# Fitting a minibinder to a RelE/ParE family toxin

A phenylalanine projects from a helix of the target, offering an aromatic surface in a site bordered by arginines. The target is a RelE/ParE family toxin from a type II toxin-antitoxin system of Roseateles, and the binder is an 81-residue helical minibinder. Every binding judgment here comes from evaluating a predicted interface, so structures and outcomes alike are computed rather than measured.

Target sequence: MRFALSTQAFHDLAAILDRIRAENPLAAERYGRLFRRTFGTLAAMPGIGTRADGAGTLEFTFQRNYRIVYRPAGSTIWITRVVHVARMRSHALGSG

Starting binder: MLSSKEITKALIKLATSSGSSKAQAIGIVLKELLEGDGLISKSTYRSVLKDLMKVYKKLGKNLKELEEVKKSIDKYEDIEE

Backbone model:
Amino acid sequence: MRFALSTQAFHDLAAILDRIRAENPLAAERYGRLFRRTFGTLAAMPGIGTRADGAGTLEFTFQRNYRIVYRPAGSTIWITRVVHVARMRSHALGSG
Amino acid sequence: MLSSKEITKALIKLATSSGSSKAQAIGIVLKELLEGDGLISKSTYRSVLKDLMKVYKKLGKNLKELEEVKKSIDKYEDIEE
């Protein structure tokens, strides 16, 4: 399988890396590489994620602080969101 | 795959935020998505950068910083002008 990013996932990733860059530019470059490699791993082994809601949507926790939301579609996995987990740890009903 | 227009739209919100430089973060994303069997083609990358530079110019953003990011990526990825 190959991976692709949705429009929202592109924006999510750029915003995360901008925040990291503001704190530590070298960390932003390292995280950029780690995210890309993780997307490649998810494309190679989509089943390592957990089911998000049963609608074919999967999620994978990256570096304890980030959740990658993705969905297999044909020969491609679609990265639909990249979310900072610190606010997501409580996981109230209906939170996305 | 997303078109160059869709990718530009995704990045415009970040590019049009505060007056501080967002060019470096945008550069990291584009560089990483070019590498290997990457998500975007070289032609898509060129189109995205061209459109973002128009936006930077229209908004009075630091166009020179974005040009420097492009030059760095082009050199790293062996992309011709």

Each step alters the parent sequence, meaning the best design so far. Residues belong to the binder unless identified as the target's.

## The central helix and its margins

Step 1 makes M1->I, V29->M and L33->K. M1 grazes target R2 and A4, V29 rests against target F10, L13 and A14, and L33 also meets target F10. The variant is predicted to be a much weaker binder and is dropped. It cannot be placed reliably, perhaps because lysine brings charge to a nonpolar patch or methionine crowds it.

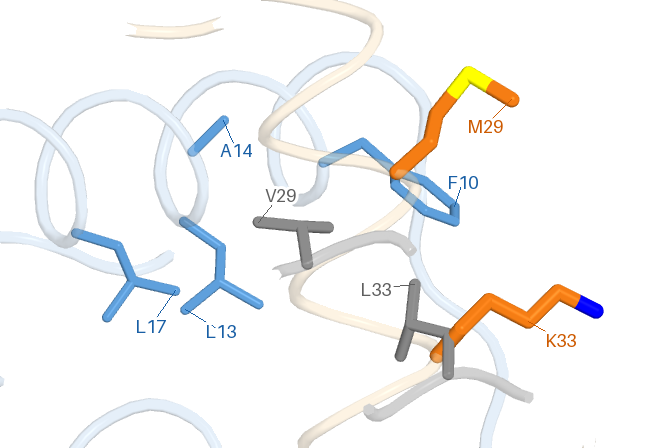
V29->M and L33->K are overlaid on the parent's pose, with old side chains gray, new ones orange, and target F10, L13, A14 and L17 blue. Dashes in these pictures mark polar contacts in a single prediction; the text counts only contacts that most of the models share.

Step 2 makes E6->D and E35->D. E6 brushes target T7, and E35 forms a salt bridge with target R36. The modelled interaction gains strength, and both substitutions are carried forward. D6 remains peripheral, D35 has no lasting contact, and E32 also loses its salt bridge to target R36, so the contacts do not explain the gain.

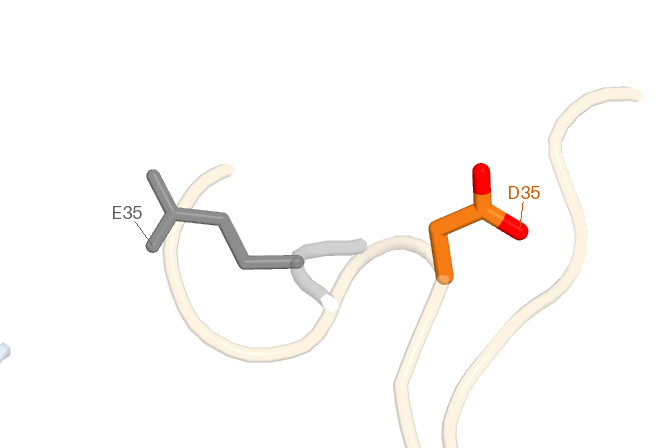
E35->D is shown with the old binder overlaid on the new pose and no target residue near enough to draw.

Step 3 makes D6->L, L14->I and L33->E. D6 grazes target T7, L14 lies against target A14 and A15, and L33 meets target F10. The predicted complex is much looser, so the parent sequence stands. No dependable arrangement emerges. As in step 1, charge at position 33 is a plausible cause.

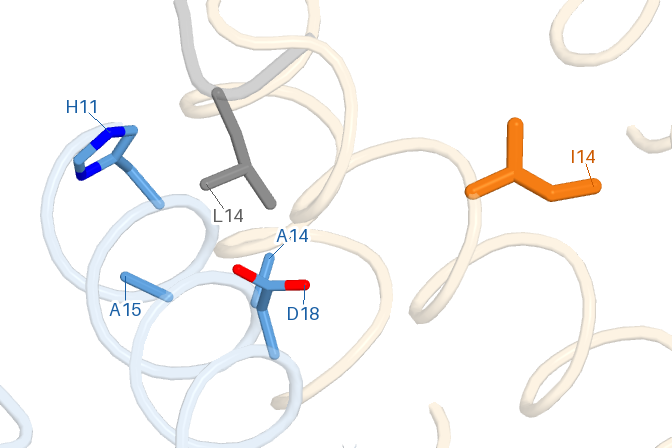
L14->I is overlaid on the parent's pose beside target H11, A14, A15 and D18.

## The edge strand and the polar rim

Step 4 makes K13->E, I28->Y and L39->F. K13 touches target H11, I28 touches target L17, A28 and E29, and the loop residue L39 touches target F3. The variant is predicted to be a much stronger binder and becomes the parent sequence.

E13 leaves the interface, and Y28 hydrogen-bonds to target R21. F39 lies against target R2, F3, A4 and T76, pairing its backbone with target F3 and L5. The binder also shifts: I26 and L30 meet target F10 in place of L2 and I7, and E32 regains its salt bridge. Strand pairing and nonpolar burial probably help, but no single substitution can be credited.

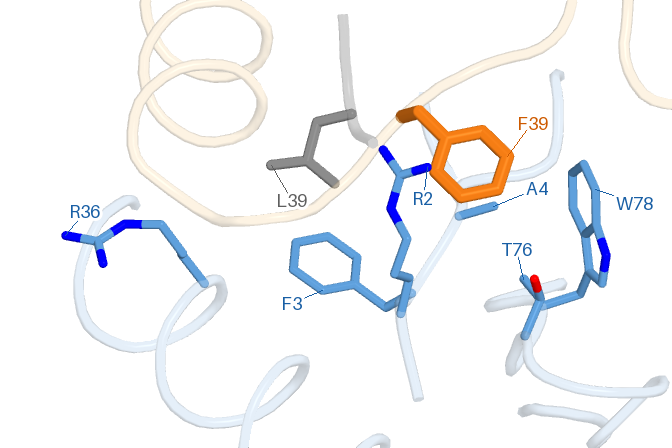
L39->F is shown with target R2, F3, A4, T76 and W78.

Step 5 makes A25->S and D37->N. A25 sits against target L17 and D18, and D37 forms a salt bridge with target R2. The modelled interaction keeps about the same strength, and the parent sequence is retained. S25 hydrogen-bonds to target D18, while N37 makes a backbone hydrogen bond with target R2. The new bonds may roughly repay the lost contacts.

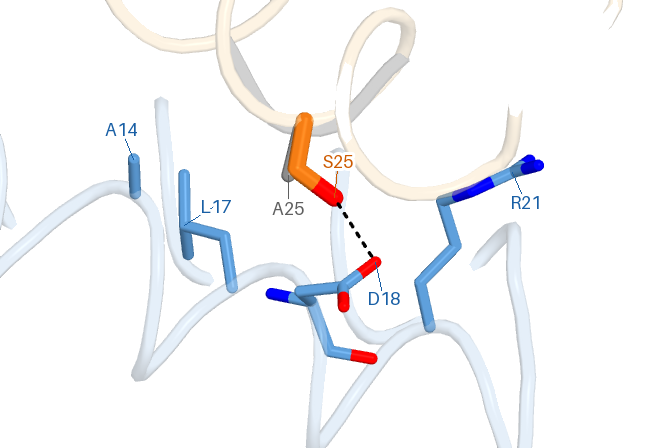
A25->S is shown with target A14, L17, D18 and R21.

Step 6 makes L30->R, D35->E and F39->L. L30 touches target F10, D35 now touches target R36, and F39 lines the target strand. The predicted complex is much looser, and the variant is set aside. Its position on the target is uncertain. Because earlier parents carry E35 and L39, the likeliest cause is arginine's charge in the nonpolar center.

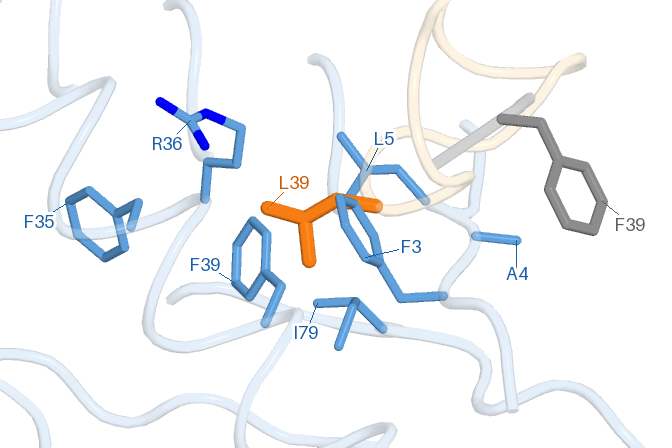
F39->L is overlaid on the parent's pose near target F3, A4 and L5.

Step 7 makes Y28->R, G36->D and I40->Q. Y28 bonds to target R21, G36 skims target R36, and I40 covers target L5 and F10. The variant is predicted to be a much weaker binder and is dropped. R28 brings like charge close to target R21, Q40 leaves target F10, and S21 loses its hydrogen bonds to target D18 and R21. Repulsion and reduced burial may both contribute.

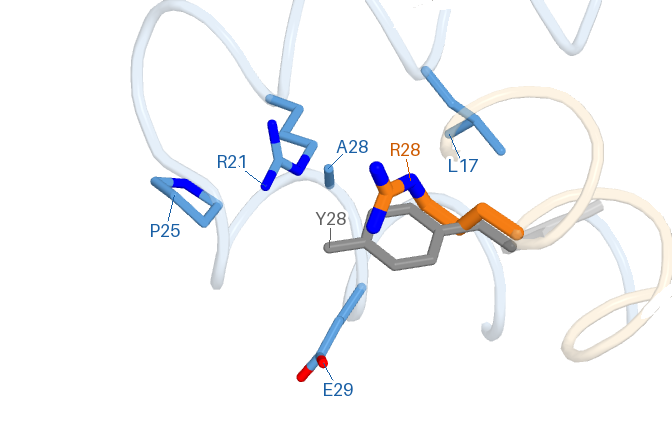
Y28->R is shown with target L17, R21, P25, A28 and E29.

## Around target R36 and the neighboring strand

Step 8 makes A25->Y, E32->D and G38->V. A25 meets target L17 and D18, and G38 grazes target R2 and F3. E32 lies across target G32 and R33 and pairs with target R36. The modelled interaction loses much of its strength, so the parent sequence stands. D32 keeps the salt bridge, V38 touches target F3, and Y25 meets target D18 and R21, where S21 and Q24 lose their contacts. The bulky tyrosine may push this end of the helix away.

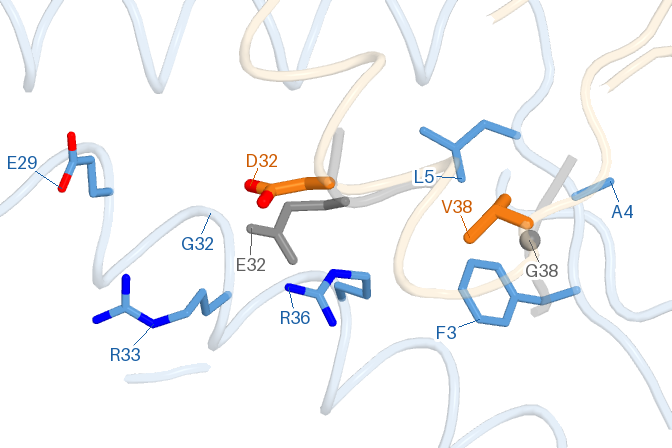
E32->D and G38->V are shown with target F3, A4, G32, R33 and R36.

Step 9 makes E32->K, D35->N and F39->Y. Both acids contact target R36, while F39 lines the strand. The predicted complex is much looser, and nothing is carried forward. K32 pairs with target E29 instead, N35 only skims target R36, and Y39 keeps the backbone bond to target F3 but not L5. Y28 also releases target R21. Removing negative charge beside the target's arginines probably contributes.

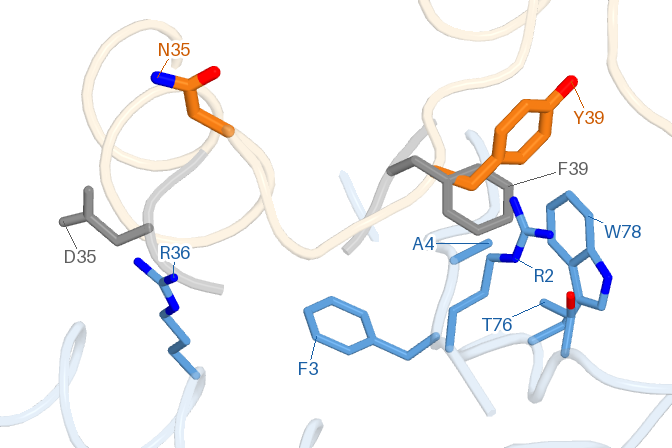
F39->Y and D35->N are shown with target F3, A4, R36 and W78.

Step 10 makes Y28->G, E32->L and L33->Y. Y28 bonds to target R21, E32 pairs with target R36, and L33 nestles among target F3, L5 and F10. The variant is predicted to be a much weaker binder and is dropped. G28 makes no lasting contact, L32 touches target R36 without a salt bridge, and Y33 misses target F3. Glycine may also destabilize the helix.

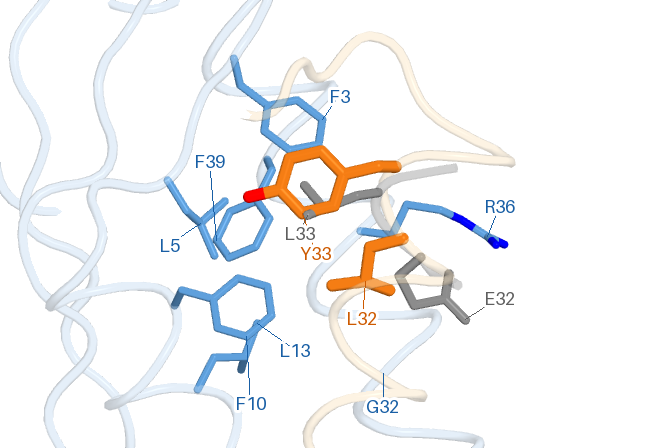
E32->L and L33->Y are shown with target F3, L5, F10, G32 and R36.

Step 11 makes Y28->I, F39->E and T44->I. Y28 engages target R21, F39 lines the strand, and T44 hydrogen-bonds to target T7 while touching target F10. The modelled interaction keeps roughly its strength, and the parent sequence is retained. I28 meets target L17, A28 and E29, and E39 keeps a backbone bond to target F3. I44 still touches target T7 and F10, while S43 now bonds to that threonine. Neither aromatic ring appears indispensable, although compensation may hide individual costs.

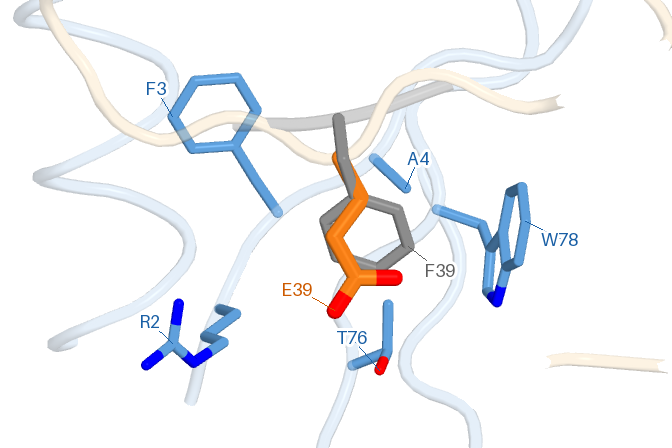
F39->E is shown with target R2, F3, A4, T76 and W78.

Step 12 makes A25->N, E32->Q and E81->Y. A25 touches target L17 and D18, E32 pairs with target R36, and E81 bonds to target T7 beside W78. The predicted complex is looser, so the parent sequence stands. N25 bonds to target D18 and R21 as S21 lets go, Q32 trades the salt bridge for a hydrogen bond, and Y81 retains only target W78. The replacement bonds apparently fall short of the originals.

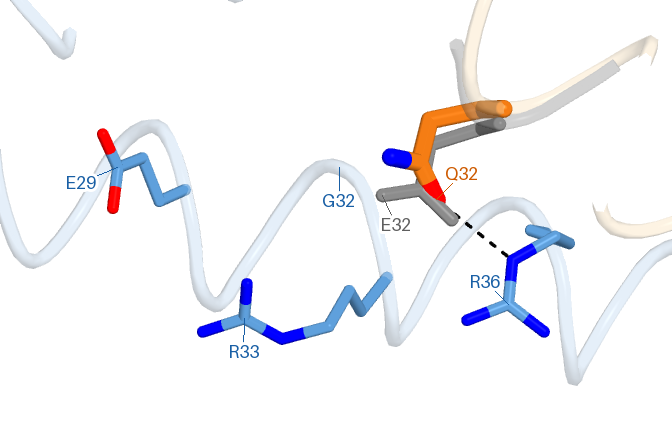
E32->Q is shown with target E29, G32, R33 and R36.

## The surfaces flanking target F10

Step 13 makes E32->R and V48->Y. E32 pairs with target R36, and V48, on the third helix, touches target F10. The variant is predicted to be a much weaker binder and is dropped. It has no well-defined placement. Arginine may repel target R33 and R36, and tyrosine may be too large for valine's space.

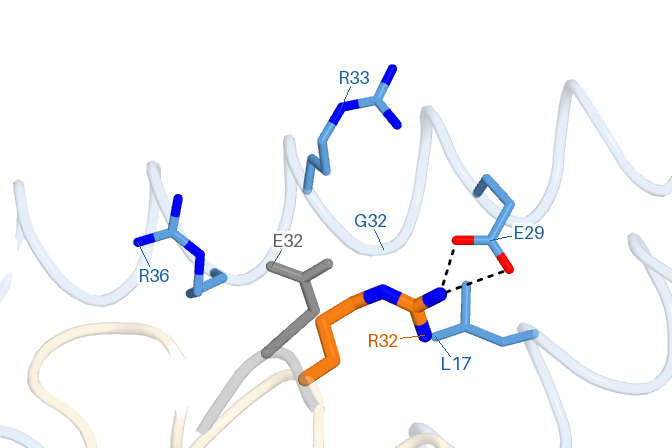
E32->R is shown with target E29, G32, R33 and R36.

Step 14 makes E32->I, D37->E and V48->F. The old residues contact target R36, R2 and F10, respectively. The modelled interaction loses much of its strength, and the parent sequence stands. Both salt bridges disappear, and F48 finds no stable partner. A ring again seems to fit poorly at position 48, though its effect cannot be separated from the other substitutions.

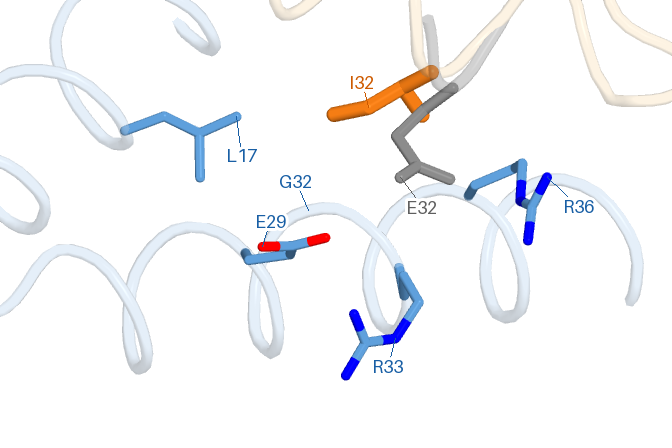
E32->I is shown with target E29, G32, R33 and R36.

Step 15 makes V29->M and G36->M. V29 rests on target F10, L13 and A14, and G36 skims target R36. The predicted complex is much looser, and neither substitution is kept. M36 gains contact with target F3 and R36, but M29 loses target A14, and S21 and Q24 disengage. Added bulk may unseat the helix, or the loop may need glycine's flexibility.

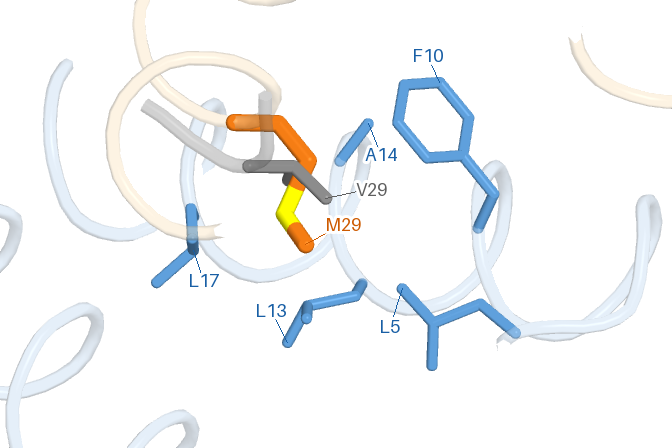
V29->M is shown with target L5, F10, L13, A14 and L17.

Step 16 makes S21->E, L30->Q and D37->P. S21 bonds to target D18 and R21, L30 touches target F10, and D37 pairs with target R2. The variant is predicted to be a much weaker binder and is dropped. Its binding geometry is unresolved. Glutamate may repel target D18, glutamine may suit the aromatic surface poorly, and proline cannot form the salt bridge.

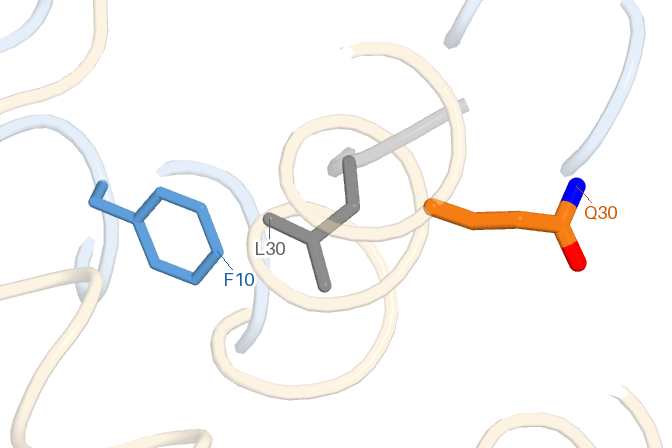
L30->Q is overlaid on the parent's pose beside target F10.

## The whole interface

The best design comes from step 4 and is predicted to bind much more strongly than the start. It carries E6->D, K13->E, I28->Y, E35->D and L39->F.

Final binder: MLSSKDITKALIELATSSGSSKAQAIGYVLKELLDGDGFISKSTYRSVLKDLMKVYKKLGKNLKELEEVKKSIDKYEDIEE

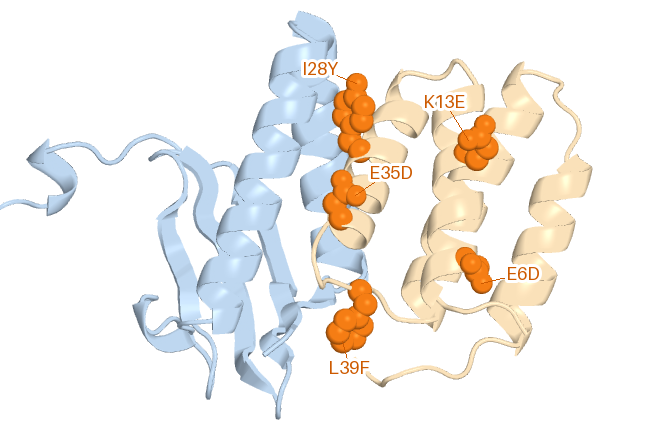
The final complex shows the target in pale blue, the binder in pale orange, and side chains that differ from the start as orange spheres.

Because every step combines substitutions, preferences at single positions remain inferences. The predictions favor modestly sized nonpolar side chains around target F10, supplied by I26, V29, L30, L33, I40 and V48. Beside this core, they favor glutamate at 32 facing target R36, a small hydrogen-bonding residue at 21, and alanine or serine at 25. Position 28 accommodates tyrosine or isoleucine in the combinations tried, and position 39 pairs with the target strand through its backbone, with some freedom of side chain.

The predictions disfavor charged, polar or bulkier replacements around target F10, positive charge facing target R21 or R36, and larger residues where the binder's second helix approaches target D18.